User: How can a nanobody grip a mostly helical surface where leucines and phenylalanines lie among lysines and glutamates? Covering the oily side chains means coming close to charges of both signs. The target is a HEPN domain-containing protein.

Target sequence: MTAQKIHLEKIKEHLQELKDAIAIGIEQRSATIGFHTSACAIDLIELYLHKTGKIPIGMQVKHEWFKRPKPGQKILPLAERNLKSDFPHKLAIIELLYSLEEKRNKLIYGHSTPPEIKQTLETFEKLQHILTEMLTAAGENFENAND

Starting nanobody: QVQLVESGGGSVQAGGSLRLSCAASGNTSIWHFLGWFRQAPGKEREGVAALDSLDGTTYYADSVKGRFTVSLDNAKNTVYLQMNSLKPEDTALYYCAARGSSLLDPGLDPSKFKYWGQGTQVTVSA

Backbone model:
Amino acid sequence: MTAQKIHLEKIKEHLQELKDAIAIGIEQRSATIGFHTSACAIDLIELYLHKTGKIPIGMQVKHEWFKRPKPGQKILPLAERNLKSDFPHKLAIIELLYSLEEKRNKLIYGHSTPPEIKQTLETFEKLQHILTEMLTAAGENFENAND
Amino acid sequence: QVQLVESGGGSVQAGGSLRLSCAASGNTSIWHFLGWFRQAPGKEREGVAALDSLDGTTYYADSVKGRFTVSLDNAKNTVYLQMNSLKPEDTALYYCAARGSSLLDPGLDPSKFKYWGQGTQVTVSA
Repeated sequence: MTAQKIHLEKIKEHLQELKDAIAIGIEQRSATIGFHTSACAIDLIELYLHKTGKIPIGMQVKHEWFKRPKPGQKILPLAERNLKSDFPHKLAIIELLYSLEEKRNKLIYGHSTPPEIKQTLETFEKLQHILTEMLTAAGENFENAND
Repeated sequence: QVQLVESGGGSVQAGGSLRLSCAASGNTSIWHFLGWFRQAPGKEREGVAALDSLDGTTYYADSVKGRFTVSLDNAKNTVYLQMNSLKPEDTALYYCAARGSSLLDPGLDPSKFKYWGQGTQVTVSA
């Protein structure tokens, strides 16, 4: 089983958990939503970066890289230090990952309101759409390269 | 890259049945919401049926409920549309289509689907 196939299987698992959590009730499954939106977003960007050679083989993307820098922070944000390569929509993707990370711990460990949980899902949906498009383009380019 | 290839179209008399197939390949785990659409001459493309492959939830246009059944064979990555009790008004070019997200906005809106097959013709004669 290839590394790409393993990533795709994990992504499918996270999406199923999110769908099930929504069906049960977002208020009753905020921790599940917080964990699986974060994990799925990380799996999507990690898959893309490996597929396109933008990070070293074996490097794992960590959700902690997307902690938004504090006002006045002089050290480069972890996302900038770890993701030096350029790729489509990079600034938009990083901003969405920052937004997702900001809500993650509150959903998992704290108390979140239904609007906050729904906003987390909306942020994830935007990430999924962008990253899915990029993954498809990267796969299409690979298959067309030698014809 | 997701490729969708339809088959199973043809001509049939009213009251008959056909089964359409859509073989999917590529990154299908992330393009898990699969749909059937149709377009008759001079009309806009309309949604017929869809299936969320994560849990098997199905969606149908009112005009086909009780007559059409969408299903999935995971082993073959193939989605089917079983069409029973066919009527002349079911005559159309039938398309398979895919999208990745259905969490917040599932439905049969063709503008939400990214990947499309080339279509297979269904002709129902009186």

Reply: The binder's loops have to match both shape and charge. At the start, CDR1 lies against target Leu8, Thr132 and Leu135, CDR2 meets target Lys19, and CDR3 covers the area around target Glu125. Numbering is sequential along each chain, with no antibody scheme. All structures and binding outcomes here are computed, not measured.

User: What does Ile30Leu do in the binder's CDR1?

Reply: It ranks higher and becomes the best design so far. Leucine keeps isoleucine's contacts with target Thr132 and Leu135 and also reaches Leu8, so its branching probably suits this nonpolar patch. Binder Asn27 gains a hydrogen bond to the backbone of target Thr136, while binder Gln1 loses its own.

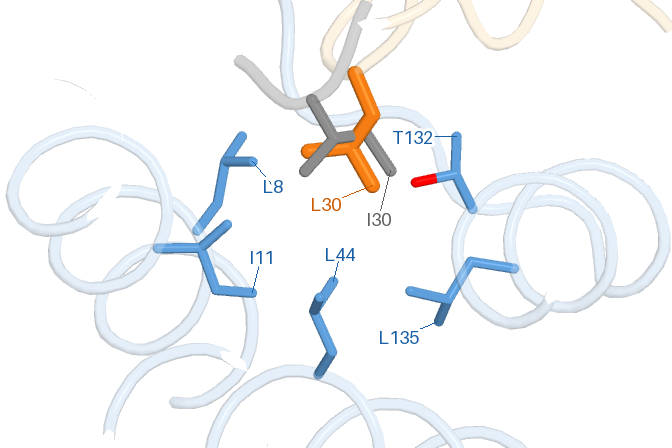
Ile30Leu, with the old side chain gray, the new one orange, and target residues including Leu8, Thr132 and Leu135 blue. Here and below, any dashes link polar atoms that lie close in one sampled model; the discussion ignores those that don't recur across predictions.

User: And Ser101Glu in CDR3?

Reply: This candidate ranks far lower. The serine only grazes target Glu125 and Gln128. The variant cannot be placed reliably, but a longer, negative side chain plausibly meets crowding and repulsion there.

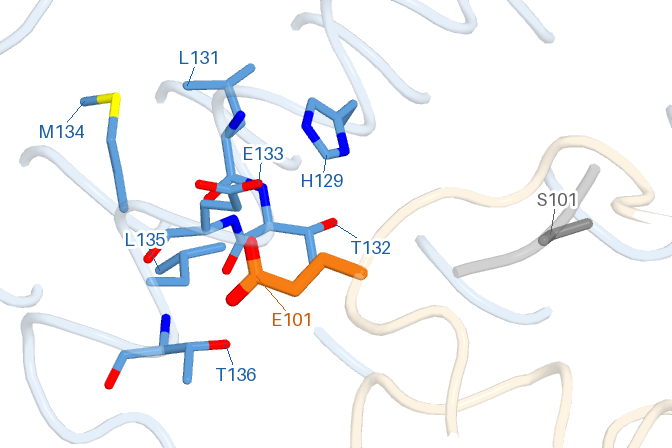
Ser101Glu laid onto the earlier pose, with target His129, Thr132 and Glu133.

User: What about Thr28Pro, Ser29Tyr, Leu103Pro and Leu104Phe together?

Reply: They are expected to reduce affinity sharply. Binder Thr28 has no steady contact and Ser29 rests on target Leu8, while the CDR3 leucines cover target Leu18, Ile22, Leu121 and Phe124. Proline would remove much of that cover and a backbone hydrogen-bond donor, but the pose is uncertain and no single change can be blamed.

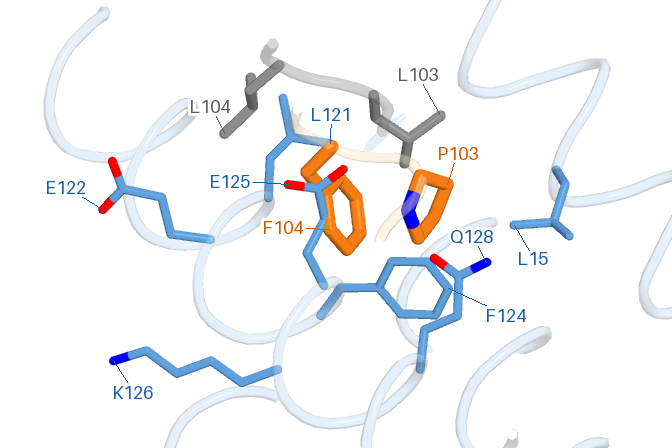
Leu103Pro and Leu104Phe laid onto the earlier pose, with target Leu121, Phe124 and Glu125.

User: How does Asn27Thr fare in CDR1?

Reply: It ranks much worse. Asparagine hydrogen-bonds to the backbone of target Thr136 and lies against Gly139 and Glu140. Threonine may be too short to do the same, though there is no dependable structure to show it.

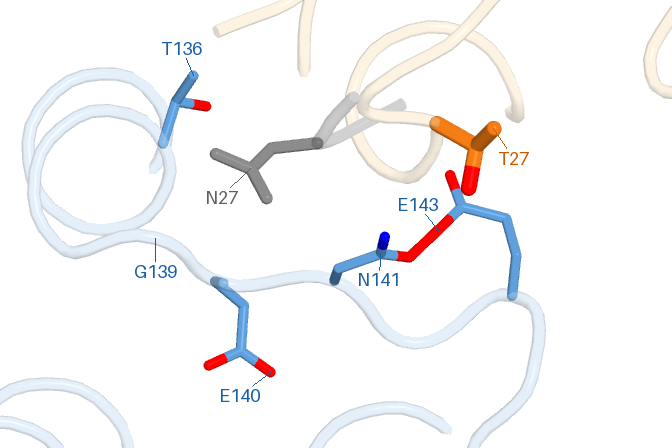
Asn27Thr laid onto the earlier pose, with target Thr136, Gly139 and Glu140.

User: And Trp31His, in the same loop?

Reply: By the model, this candidate is far less likely to bind. Tryptophan leans on target Thr132 and Glu133 and hydrogen-bonds to Thr136. Histidine yields no trustworthy pose; its greater polarity is one possible cause.

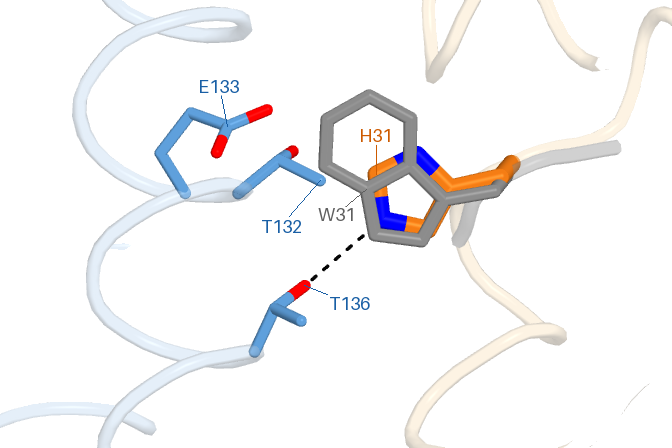
Trp31His with target Thr132, Glu133 and Thr136.

User: What happens with Leu103Arg?

Reply: It ranks far lower. This CDR3 leucine sits among target Leu18, Ile22 and Phe124, beside Lys19. Arginine's placement is unresolved, but it would presumably bring charge into an oily patch next to another positive residue.

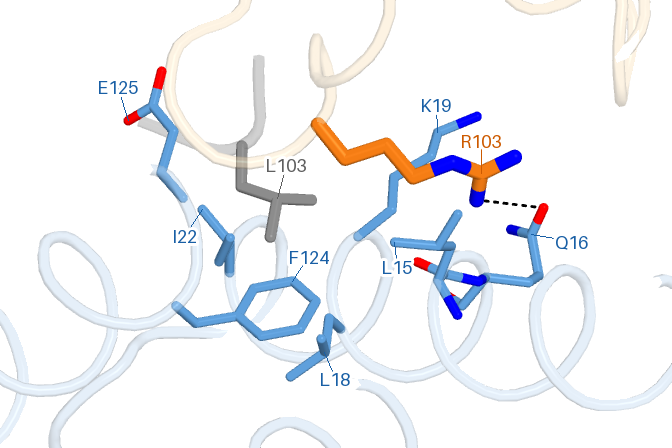
Leu103Arg with target Leu18, Lys19, Ile22 and Phe124.

User: What of Thr28His with Leu54Asp?

Reply: The pair is expected to reduce affinity greatly. Binder Thr28 has no lasting target partner, whereas Leu54 in CDR2 lies against target Lys12 and Leu15. Losing that nonpolar contact is a reasonable suspect, but the changes are not separated and the pose is unreliable.

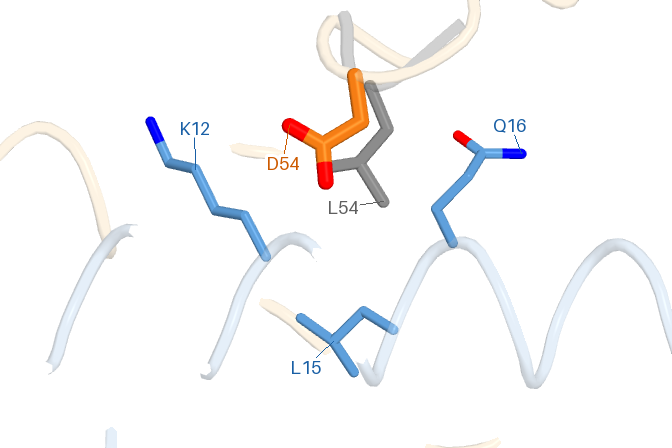
Leu54Asp laid onto the earlier pose, with target Lys12, Leu15 and Gln16.

User: How about Asn27Asp?

Reply: It ranks far worse, with no clear binding arrangement. Aspartate keeps asparagine's shape but cannot donate a side-chain hydrogen bond to the target backbone, and it brings negative charge near target Glu140. Together with the threonine result, this suggests the amide matters.

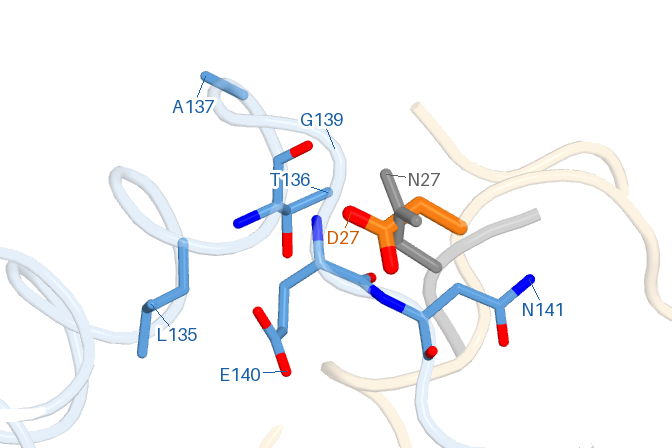
Asn27Asp laid onto the earlier pose, with target Thr136, Gly139 and Glu140.

User: What do Ser29Glu, Leu30Asn, Asp52Ala and Tyr59Phe do together?

Reply: They make binding much less likely, by the model. Binder Ser29 and Leu30, both against target Leu8, become more polar. In CDR2, alanine cannot keep Asp52's salt bridge to target Lys19, a residue that binder Tyr59 only skims. Either the added polarity or the lost charge could matter, and no reliable pose distinguishes them.

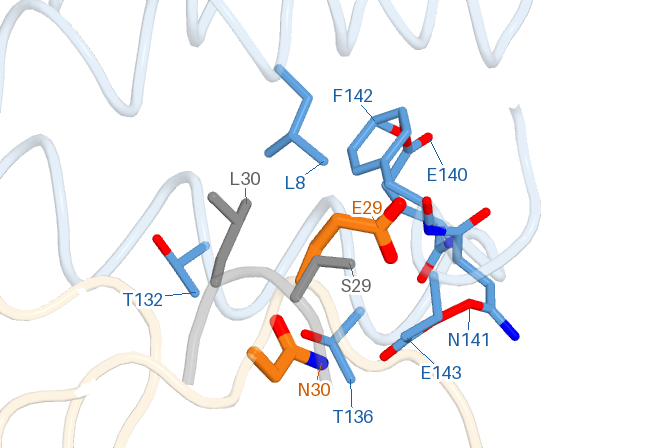
Ser29Glu and Leu30Asn laid onto the earlier pose, with target Leu8, Thr132 and Phe142.

User: And Lys114His in CDR3?

Reply: The modelled interface improves, and this change joins Leu30 in the best design so far. Lysine's salt bridge to target Glu133 gives way to a hydrogen bond and close packing with the same residue. A compact ring may fit better than a flexible chain, since exposed salt bridges often contribute little.

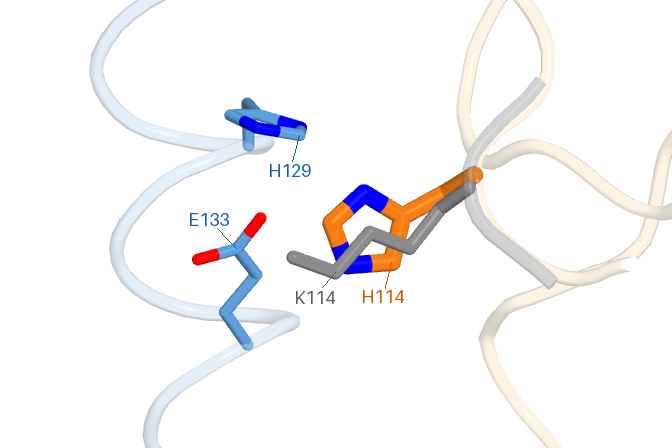
Lys114His with target His129 and Glu133.

User: What about Trp31Leu, His32Phe, Gly100Ser and Pro106Asp?

Reply: This set is expected to enhance affinity, and all four are carried forward. Binder Phe32 settles against target Lys12 and Leu15, where histidine makes only glancing contact, and binder Ser100 adds contact with target Gln128 and Thr132. Binder Leu31 gives up most of tryptophan's contacts, and Asp106 has no steady partner. The gains may outweigh that loss, but no change earns the credit alone.

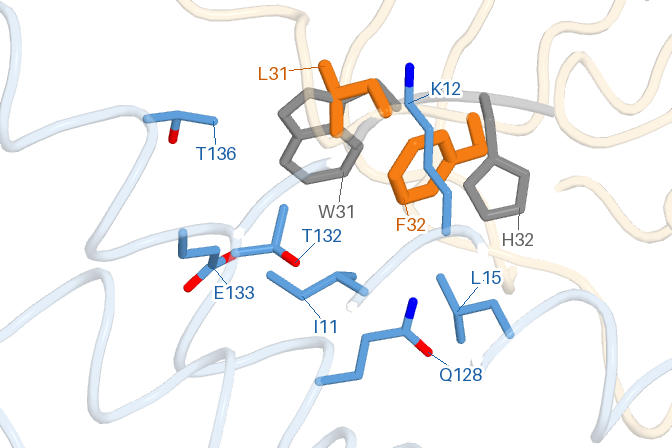
Trp31Leu and His32Phe with target Lys12, Leu15, Thr132 and Thr136.

User: How do Leu31Trp, Ser102Pro, Lys112Arg and Phe113Tyr fare?

Reply: The candidate ranks lower and is dropped. Binder Trp31 recovers its hydrogen bond to target Thr136, and binder Arg112 forms a salt bridge with target Glu125. Binder Pro102 only brushes the target, and Tyr113 makes no steady contact. Some packing disappears, including binder Leu30 against target Ile11, but the contacts do not clearly explain the result.

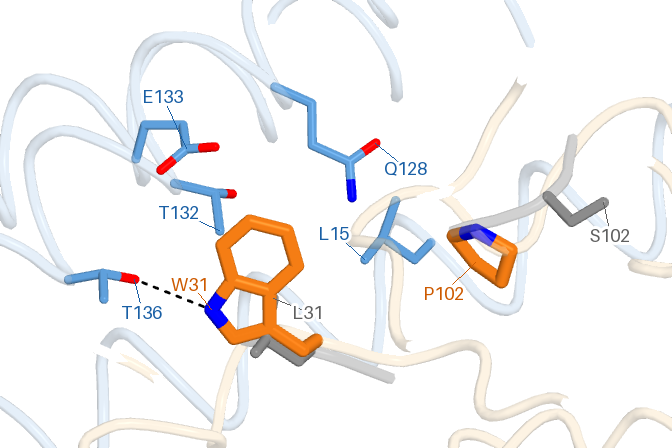
Leu31Trp and Ser102Pro with target Leu15, Gln128, Thr132 and Thr136.

User: And Lys112Asn alone?

Reply: The modelled interface deteriorates. Neither residue at this CDR3 position steadily touches the target. Hydrogen bonds from binder Asp55 to target Gln16 and binder Ser101 to target Gln128 disappear, so the effect may be indirect.

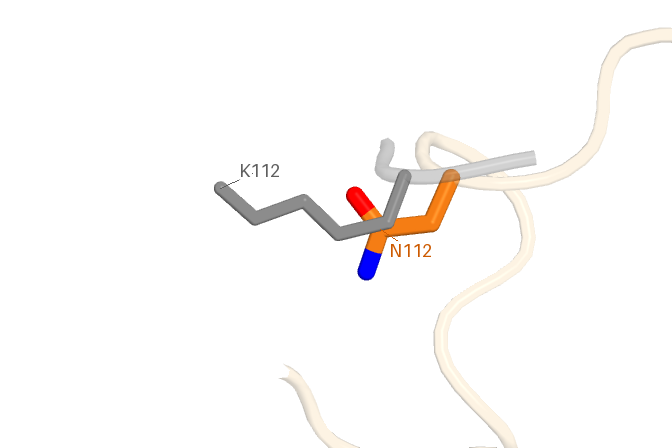
Lys112Asn, with no target residue close enough to draw.

User: What does Phe33Leu do?

Reply: The ranking is about the same, so phenylalanine stays. Neither side chain at this CDR1 position has a steady target contact. Binder Leu104 gains a backbone hydrogen bond to target Glu125, perhaps offsetting losses such as the bond from binder Thr57 to target Lys19.

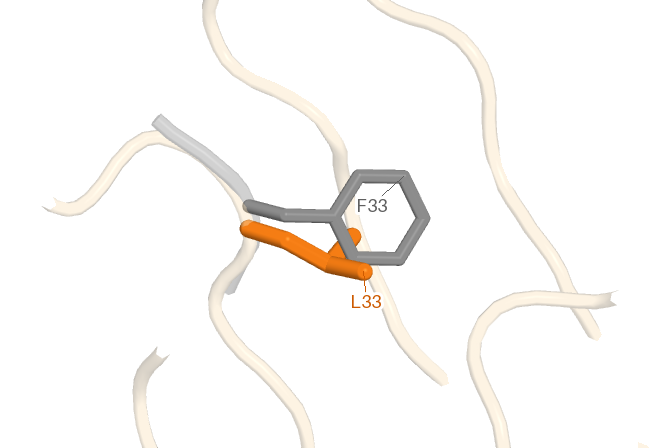
Phe33Leu, with no target residue near enough to show.

User: What about Ser101Gly with Phe113Tyr?

Reply: This pair ranks better and becomes the best design so far. Glycine gives up serine's hydrogen bond to target Gln128, and binder position 113 still has no steady contact. However, binder Arg99 now forms a salt bridge with target Glu125, and binder Ser102 hydrogen-bonds to it. Glycine may let CDR3 settle differently, though tyrosine could also contribute.

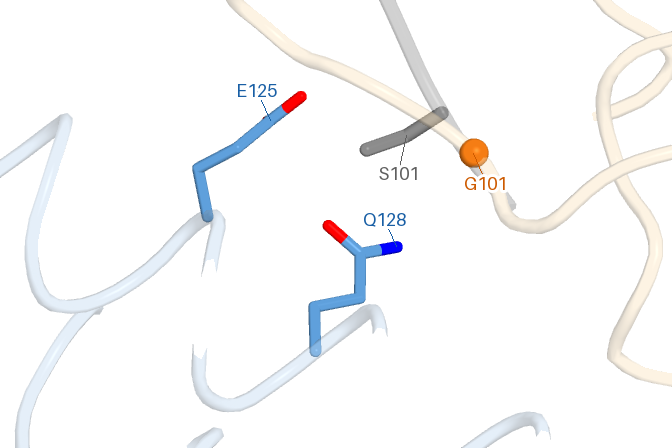
Ser101Gly with target Glu125 and Gln128.

User: And Gly101Ala with Leu104Glu?

Reply: Together they are expected to reduce affinity markedly. Binder Leu104 lies against target Leu121, Glu122 and Glu125, whereas glutamate hardly reaches Leu121, probably repelled by the acids. Alanine gains contacts with target Leu15 and Gln128, but binder Arg99 and Ser102 lose their hold on target Glu125. Either change could be responsible.

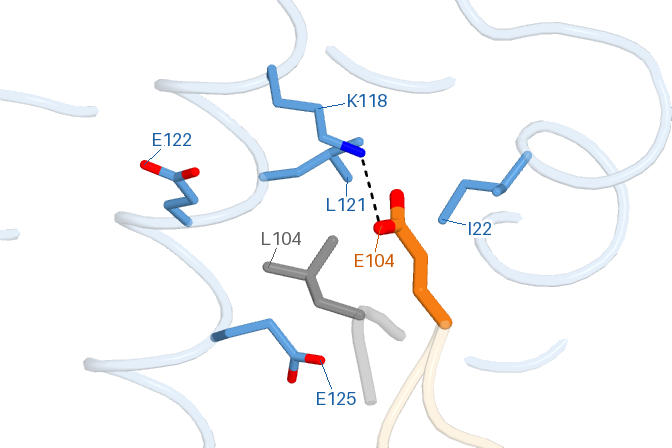
Leu104Glu with target Leu121, Glu122 and Glu125.

User: How does Leu31Ile compare?

Reply: It ranks worse, so leucine remains. Both isomers only skim target Thr132 and Thr136. Binder Tyr115 loses contact with target Thr136 while other contacts appear, leaving the cause unclear.

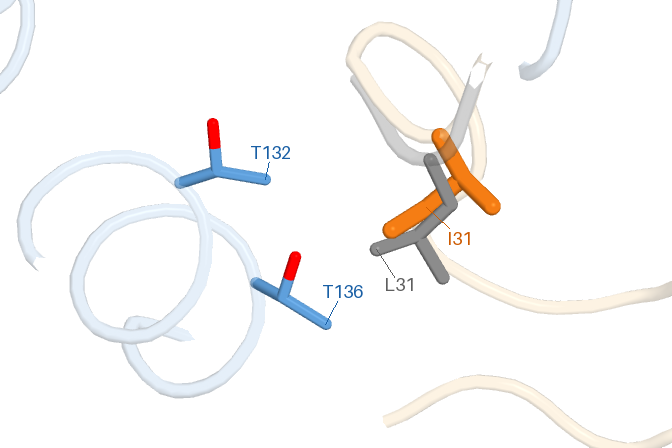
Leu31Ile with target Thr132 and Thr136.

User: Which design is best overall?

Reply: The one carrying Ile30Leu, Trp31Leu, His32Phe, Gly100Ser, Ser101Gly, Pro106Asp, Phe113Tyr and Lys114His. It ranks far higher than the start, and its interface is predicted with confidence.

Final nanobody: QVQLVESGGGSVQAGGSLRLSCAASGNTSLLFFLGWFRQAPGKEREGVAALDSLDGTTYYADSVKGRFTVSLDNAKNTVYLQMNSLKPEDTALYYCAARSGSLLDDGLDPSKYHYWGQGTQVTVSA

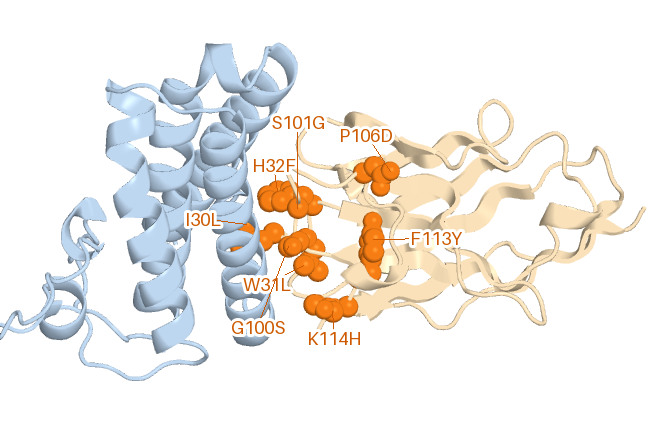
The whole final complex, with the target pale blue, the binder pale orange and side chains that differ from the start as orange spheres.

User: So what does this target want from a binder?

Reply: The predictions favor nonpolar side chains on its oily patches: binder Leu30 against target Leu8, Leu135 and Phe142; binder Phe32 and Leu54 against target Lys12 and Leu15; and binder Leu103 and Leu104 across target Leu18, Ile22, Leu121 and Phe124.

Around these, they favor matched polar partners: binder Asn27 for the target backbone near Thr136, binder Asp52 and Asp55 for target Lys19, binder Arg99 and Ser102 for target Glu125, and binder His114 and Tyr115 for target Glu133. They also prefer leucine to isoleucine at binder position 31 and, less certainly, glycine at 101.

In the binder, they argue against threonine or aspartate at 27, histidine at 31, glutamate at 101, arginine at 103 and asparagine at 112. Polar or acidic replacements for the leucines at 30, 54 and 104 also look unfavorable, though that evidence comes only from combined changes.